# Tuning a Minibinder Against an RNA 2',3'-Cyclic Phosphodiesterase

The target is an RNA 2',3'-cyclic phosphodiesterase from Candidatus Pacearchaeota, and the binder is a helical protein of 65 residues. No binding was measured: every structure and every outcome below comes from computer prediction.

Target sequence: MRCFAALDLPREVMNHIHDIQNQIKKQNLFTGKFTDIETLHLTLKFLGEISEEKVGEVKKRLREIKFSPFGVGLGRVGAFPSNYKGYVRVIWVELIGAYNLQKQIDGALKDIFPPEFRFMGHITLARVKSVGDKKALIEYLKHIKPKELRFNVDKFFLKKSTLHPEGPVYEDLESYGLEE

Starting binder sequence: EEFIDLTEENVIEIAEDNLGDEDVEFLKDKKNVKYYLKEIKELLKEHGKKPTKQNVMQALVTLMQ

Co-folded model of the target and the binder:
């Protein structure tokens, strides 16, 4: 099954991100697909296609994480690849504050998964198929000013992703409470 | 762990196993897979990682997610 560890978002944050998605969509600067509001999330670690036995081991290791609740907040809007080599694939909004939890997840899964190459907390807004004027798109994204929304994180999830004709469907396999 | 050849075909196969249909369709464009294959090779080299299936998958996800 295809698995990943993730943070969910409060409704207020999801609604604001949806407003940002609509602003970007109205500019008609690229073709592609916008992330469904109900599937907005921050990926902490992608595990890929793994066996049911390995899911069981992942659950055991993630249950052992001890971590206090923490605050996160929206940051800037940007795009990947960030090096501007002629491609824009992902448009995102930054979510700041999850780095230390992500490192704990890498540590708990040491020896069965490699650590993330580079972690920057982000929420995917859209996947780009083609761009006419890349400079115009990048310049527009730089001028977007998300509200300074912050929220408390008190749990994270192990999720299953299943592909359906209308897009991915996510299922929560297990949740992990953070304790004060 | 077994090394794989870093080829456009193997990148697409890893994407088919791990990513959504839209990312797979994007990579099936010859220019796009050529770009990401180059970026995967550079990312693995920067981090001293061997081209195992798992490392290539993680590099691909890092670059496309």

In the starting model, the binder's third and fourth helices close around target Phe117. Binder Leu43, Leu44, His47 and Ala59 all rest against that ring, and binder Gln54 and Gln58 reach the neighboring loop at target Ile112 to Pro115. Binder Tyr35 covers target Pro81, Lys85 and Tyr87. Elsewhere, binder Met57 and Val61 lie on target Phe46, binder Asn18 hydrogen-bonds to the backbone of target Glu49, and binder Asp23 forms salt bridges with target Arg89 and Arg127.

Each candidate below changes the parent sequence, meaning the best design so far. A candidate predicted to bind better becomes the next parent; otherwise the parent stays.

## 1. Replacements at binder positions 31, 35 and 59

This candidate carries lysine 31 to methionine, tyrosine 35 to lysine and alanine 59 to phenylalanine. Predicted affinity for the triple variant goes down sharply, and the parent sequence stays.

In the parent, Lys31 uses its backbone to hydrogen-bond with target Tyr87, Tyr35 covers target Pro81, Lys85 and Tyr87, and Ala59 sits against target Phe117. The model finds no dependable placement for the variant, so there are no new contacts to compare. One possible reason is that a lysine at 35 brings positive charge toward target Lys85, but the three changes cannot be separated.

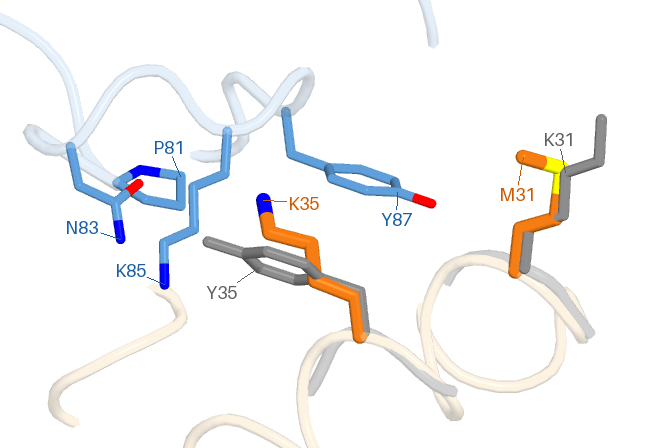
Tyrosine 35 to lysine and lysine 31 to methionine, modelled onto the parent's pose near target Pro81, Asn83, Lys85 and Tyr87, with old side chains gray, new ones orange and target residues blue. Only one of the repeated predictions is pictured each time, with dashes for its possible hydrogen bonds; only those that persist from model to model count as bonds in the text.

## 2. Replacements at binder positions 39, 43 and 62

Here the replacements are glutamate 39 to leucine, leucine 43 to tyrosine and threonine 62 to valine. This binder is predicted to bind far more weakly than the parent sequence, which is kept.

Glu39 has only a light contact with target Lys85. Leu43 lies on target Phe117, and Thr62 touches target Phe117 and Arg118. Once again the variant has no pose that can be trusted. All three replacements look tolerable on paper, and the parent's contacts do not explain so large a predicted loss.

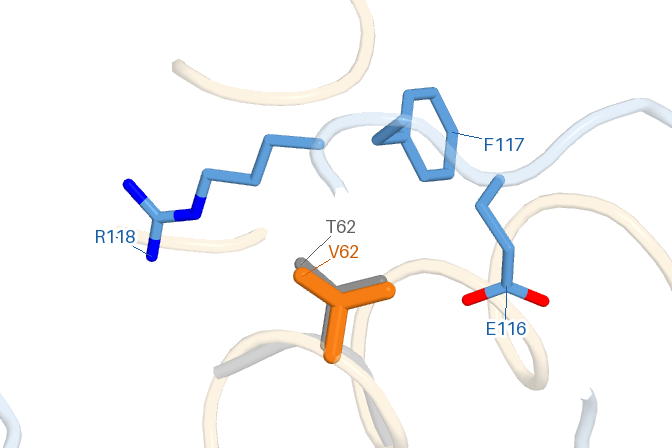
Threonine 62 to valine, modelled onto the parent's pose beside target Glu116, Phe117 and Arg118.

## 3. Replacements at binder positions 17 and 54

Aspartate 17 becomes lysine and glutamine 54 becomes methionine. Together they probably improve binding, according to the model, and this candidate becomes the new parent sequence.

Residue 17 stays at the edge, lightly touching target Arg2 and Glu49 both before and after. Residue 54 changes more. Gln54 hydrogen-bonds to the backbone of target Ile112 and rests on target Pro114, whereas Met54 gives up that bond and covers target Phe113 and Pro114. Binder Asn32 also gains contact with target Tyr87. A nonpolar side chain plausibly suits this greasy patch better, though the share due to Lys17 is unknown.

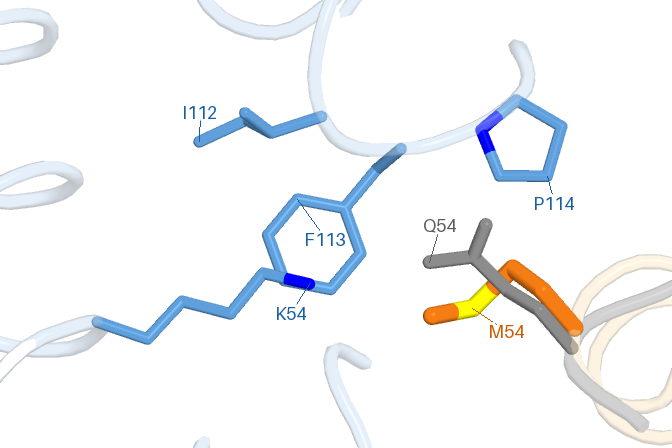
Glutamine 54 to methionine beside target Lys54, Ile112, Phe113 and Pro114.

## 4. Replacements at binder positions 22 and 26

The next candidate combines glutamate 22 to alanine with phenylalanine 26 to asparagine. Predicted affinity for the double variant goes down, so the parent sequence stays.

Glu22 forms a salt bridge with target Lys33, and Ala22 makes no steady contact at all. Asn26 still rests on target Arg89, as Phe26 does. Some new hydrogen bonds to target Arg89 appear, from binder Tyr36, Leu63 and Met64, but the salt bridge from binder Asp23 to the same arginine disappears. The likeliest cost is the lost negative charge at 22, since alanine cannot pair with a lysine.

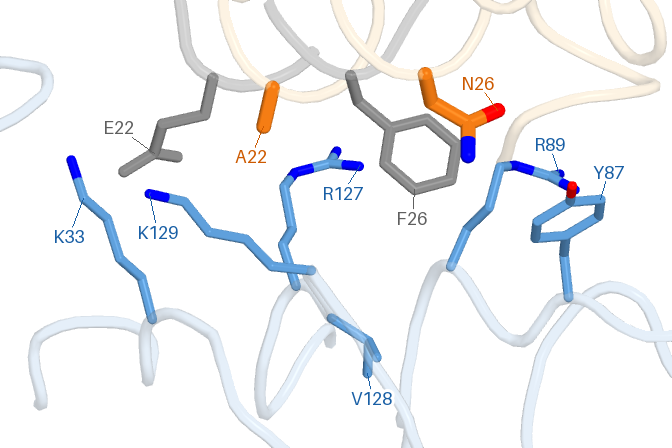
Phenylalanine 26 to asparagine and glutamate 22 to alanine, near target Lys33, Tyr87, Arg89, Arg127, Val128 and Lys129.

## 5. Replacements at binder positions 18 and 44

This candidate pairs asparagine 18 to lysine with leucine 44 to glutamine. It is predicted to bind far more weakly than the parent sequence, which remains in place.

Lys18 keeps the side-chain hydrogen bond to the backbone of target Glu49, so that contact is not what fails. Leu44 lies on target Phe117, while Gln44 only grazes it. Binder Tyr35 also loses target Tyr87, and binder Gln65 loses its hydrogen bond to target Arg127. A polar glutamine is probably a poorer partner for the phenylalanine ring than leucine.

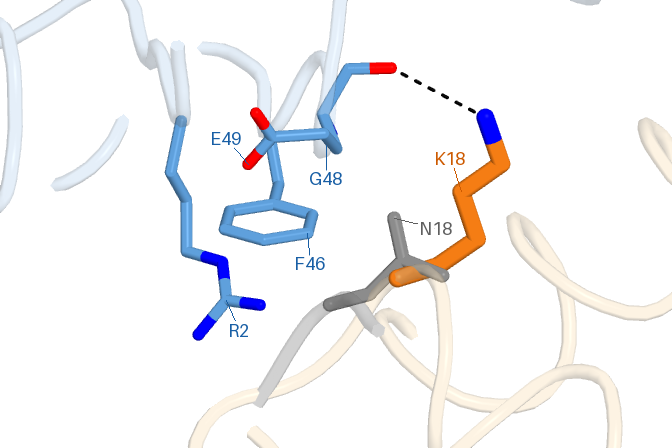
Asparagine 18 to lysine, near target Arg2, Phe46, Gly48 and Glu49.

## 6. Replacements at binder positions 21 and 62

Aspartate 21 is replaced by phenylalanine and threonine 62 by tryptophan. The pair probably makes no real difference to binding, by the model's estimate, and the parent sequence is retained.

Both new side chains find partners. Phe21 covers target Leu163, His164 and Pro165, where Asp21 had little contact. Trp62 settles on target Phe117 and Arg118 and hydrogen-bonds to the backbone of Arg118. Against this, binder Leu19 loses its backbone hydrogen bond to target Arg2, and binder Gln65 loses its own to target His122. Perhaps the gains and losses cancel; more contact does not by itself mean higher predicted affinity.

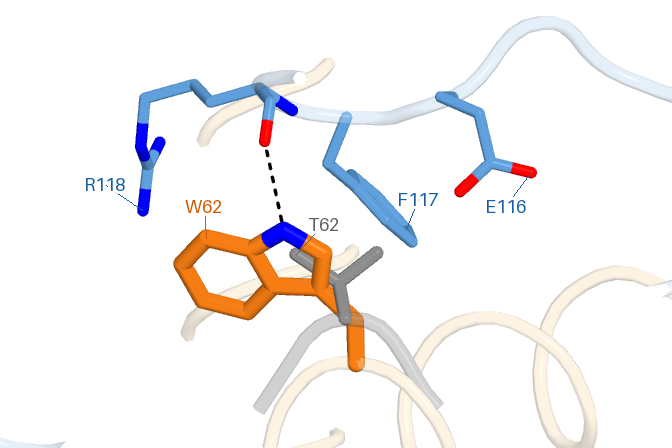
Threonine 62 to tryptophan beside target Glu116, Phe117 and Arg118.

## 7. Replacements at binder positions 19, 54 and 61

Three replacements arrive together: leucine 19 to phenylalanine, methionine 54 to lysine and valine 61 to isoleucine. Predicted affinity for this variant goes down, and the parent sequence stays.

Phe19 and Ile61 keep the contacts of the residues they replace, including those with target Phe46. Lys54 keeps target Pro114 but loses target Phe113, and it now lies close to target Lys54. Two positive charges near each other are a plausible reason for the loss, although binder Met57 also drops its contact with target Phe46.

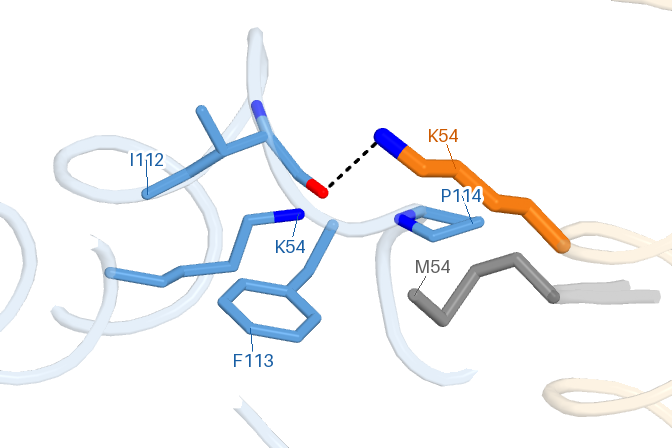
Methionine 54 to lysine, near target Lys54, Ile112, Phe113 and Pro114.

## 8. Replacements at binder positions 54, 58 and 62

Methionine 54 to lysine appears again, now with glutamine 58 to serine and threonine 62 to phenylalanine. This binder is predicted to bind far more weakly than the parent sequence, which is kept.

Lys54 hydrogen-bonds to the backbone of target Ile112 but is again close to target Lys54. Gln58 rests firmly on target Pro114 and Phe117, and Ser58 has only light contact there. Phe62 gains a fuller contact with target Phe117 and Arg118, which does not rescue the candidate. Serine's shorter side chain probably covers too little of the loop, but its effect is not isolated.

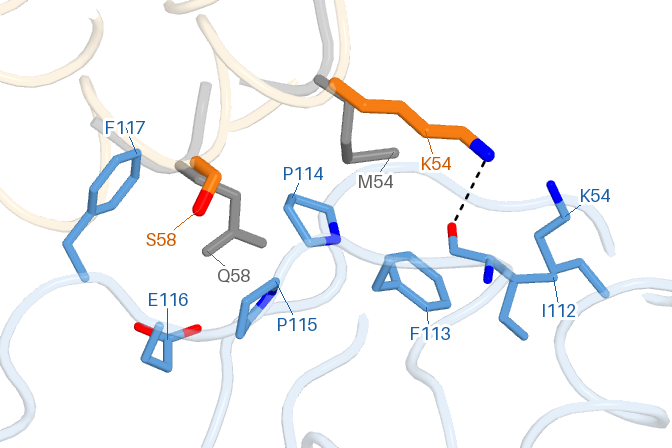
Glutamine 58 to serine and methionine 54 to lysine, around target Lys54 and the loop from Ile112 to Phe117.

## 9. Replacements at binder positions 20 and 59

The replacements here are glycine 20 to valine and alanine 59 to lysine. Together they probably impair binding severely, in the model's view, and the parent sequence stays.

Gly20 sits in a loop with slight contact to target Arg2 and Leu163, and Ala59 lies against target Phe117. The variant has no reliable predicted pose, so its new contacts cannot be read. Lysine may be too long and too polar for the place alanine occupies on the ring, but valine 20 could equally be at fault.

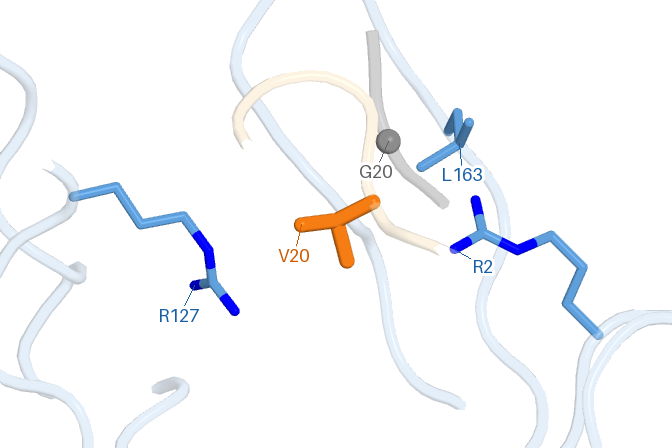
Glycine 20 to valine, near target Arg2, Arg127 and Leu163.

## 10. Replacements at binder positions 3, 26 and 55

This candidate has phenylalanine 3 to isoleucine, phenylalanine 26 to tyrosine and asparagine 55 to leucine. Predicted affinity for the triple variant goes up, and it becomes the new parent sequence.

Residue 3 makes no steady contact with the target before or after. Tyr26 rests on target Arg89 just as Phe26 did. The clearest change is at 55, where asparagine's slight touch becomes firm contact between Leu55 and target Pro114 and Phe117. A nonpolar side chain suits these nonpolar neighbors, which may account for some of the gain.

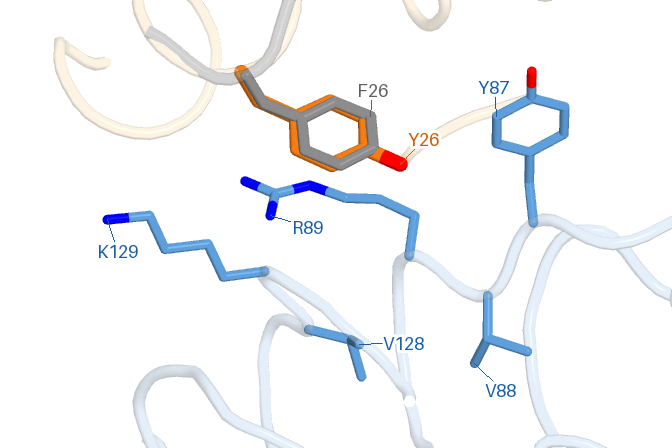
Phenylalanine 26 to tyrosine, near target Tyr87, Val88, Arg89, Val128 and Lys129.

## 11. Replacements at binder positions 18, 26 and 35

Asparagine 18 changes to leucine, tyrosine 26 to phenylalanine and tyrosine 35 to phenylalanine. This binder is predicted to bind far more weakly than the parent sequence, which remains.

Leu18 moves onto target Phe46 and loses the hydrogen bond to the backbone of target Glu49. Phe26 keeps target Arg89 and adds Tyr87. Phe35 stays on target Pro81 but exchanges Tyr87 for Lys85 and Gly86. Nearby, binder Leu19 loses both target Arg2 and Phe46. A likely contributor is that leucine's side chain cannot hydrogen-bond as asparagine's does.

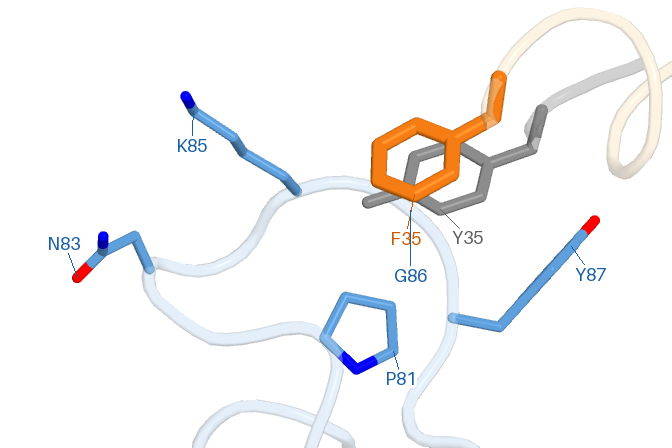
Tyrosine 35 to phenylalanine, near target Pro81, Asn83, Lys85, Gly86 and Tyr87.

## 12. Replacements at binder positions 19 and 35

Leucine 19 to phenylalanine is combined with tyrosine 35 to lysine. The pair probably impairs binding, according to the model, so the parent sequence stays.

Phe19 reproduces Leu19's contacts with target Arg2 and Phe46. Lys35 still lies against target Tyr87 but no longer covers Pro81. Binder Glu39 gains contacts with target Lys85 and Tyr87, while binder Gln65 loses its hydrogen bond to target Arg127. Lysine has no aromatic ring to offer this patch, which may explain part of the loss.

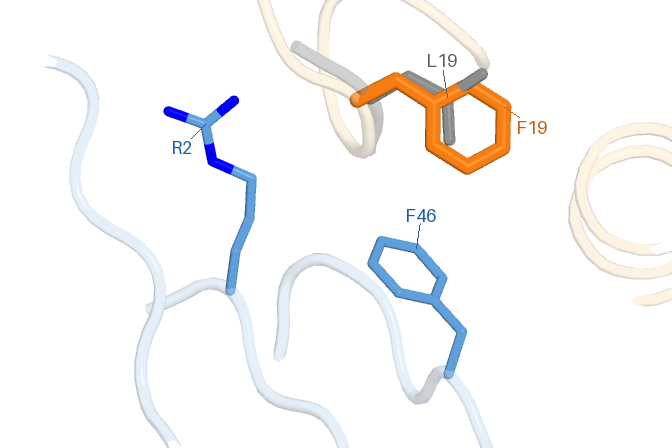
Leucine 19 to phenylalanine beside target Arg2 and Phe46.

## 13. Replacements at binder positions 47, 57 and 61

This candidate brings histidine 47 to tyrosine, methionine 57 to lysine and valine 61 to alanine. Predicted affinity for the variant goes up, and it becomes the new parent sequence.

Tyr47 stays on target Phe117, and its side-chain hydrogen bond shifts from the backbone of Phe117 to that of Arg118. Lys57 still lies along target Phe46 and adds a hydrogen bond to the backbone of target Leu47. Ala61 keeps contact with Phe46 despite being smaller. Lysine at 57 plausibly helps by offering both a carbon chain and a polar end, though the three changes are not separated.

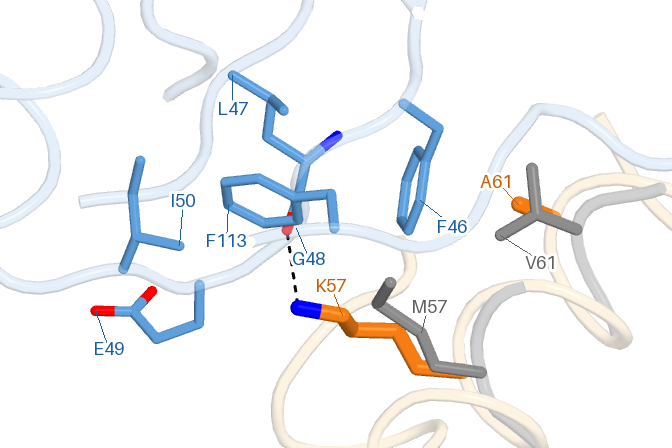
Methionine 57 to lysine and valine 61 to alanine, near target Phe46, Leu47, Gly48, Glu49, Ile50 and Phe113.

## 14. Replacements at binder positions 35, 47 and 65

The replacements are tyrosine 35 to arginine, tyrosine 47 back to histidine and glutamine 65 to valine. This binder is predicted to bind far more weakly than the parent sequence, which is kept.

In the parent, Tyr35 covers target Pro81 and Tyr87, and Tyr47 engages target Phe117 and Arg118. Gln65 hydrogen-bonds through its backbone to target His122 and through its side chain to target Arg127. The variant has no trustworthy pose. Valine's side chain cannot hydrogen-bond to Arg127, which may be one of several costs.

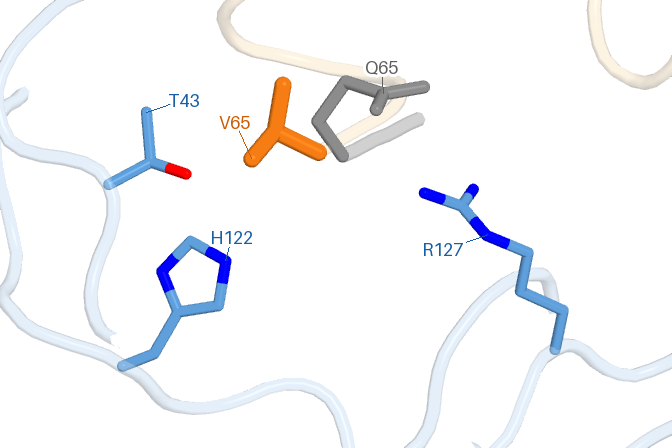
Glutamine 65 to valine, modelled near target Thr43, His122 and Arg127.

## 15. Replacements at binder positions 18 and 46

Asparagine 18 and glutamate 46 both become tyrosine. The pair probably impairs binding badly, by the model's estimate, and the parent sequence stays.

Tyr18 hydrogen-bonds to the backbone of target Phe46 instead of that of Glu49. Glu46 forms a salt bridge with target Arg118, and Tyr46 makes no steady contact. New contacts from binder Asp21 and Glu22 do not make up for this. Tyrosine lacks the negative charge that pairs with arginine, a probable part of the loss.

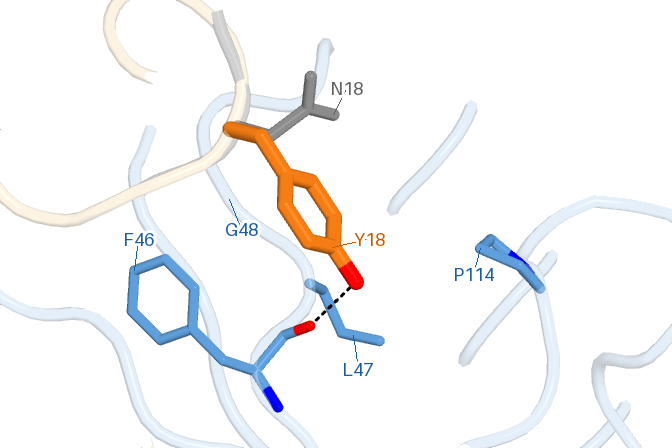
Asparagine 18 to tyrosine, with the parent laid onto the new pose, near target Phe46, Leu47, Gly48 and Pro114.

## The best design

The best design is the parent that emerged from candidate 13. It differs from the start by phenylalanine 3 to isoleucine, aspartate 17 to lysine, phenylalanine 26 to tyrosine, histidine 47 to tyrosine, glutamine 54 to methionine, asparagine 55 to leucine, methionine 57 to lysine and valine 61 to alanine. It is predicted to bind far more strongly than the starting design, in a pose the model holds with confidence.

Final binder sequence: EEIIDLTEENVIEIAEKNLGDEDVEYLKDKKNVKYYLKEIKELLKEYGKKPTKMLVKQALATLMQ

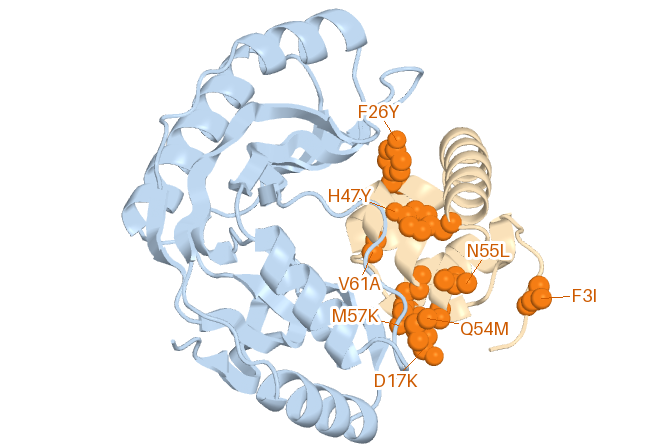
The whole final complex, with the target pale blue, the binder pale orange and the side chains that differ from the start shown as orange spheres.

## What this target wants from a binder

The predictions favor a nonpolar surface around target Phe117 and its loop. Binder positions 43, 44, 54 and 55 carry leucine or methionine there, and Ala59 stays small; both candidates that enlarged it lost their pose, though never alone. Lysine at 54 came with a loss both times, near a target lysine. Extra aromatic bulk at 62 brought no predicted gain.

Tyrosine at 35 seems worth keeping over target Pro81 and Tyr87: lysine, arginine and phenylalanine all appeared in weaker candidates. Asparagine at 18 likewise outlasted lysine, leucine and tyrosine, although lysine kept its hydrogen bond, so that bond is not the whole story.

Charge should oppose charge. Acidic binder residues at 22, 23 and 46 face target Lys33, Arg89, Arg127 and Arg118, and losing the acid at 22 or 46 accompanied weaker predicted binding. Along target Phe46, lysine at 57 and alanine at 61 are favored together. Gln58 and Gln65 are best left alone.

Most candidates combined changes, so these are leanings, not proofs. Testing the replacements singly would show which of them matter.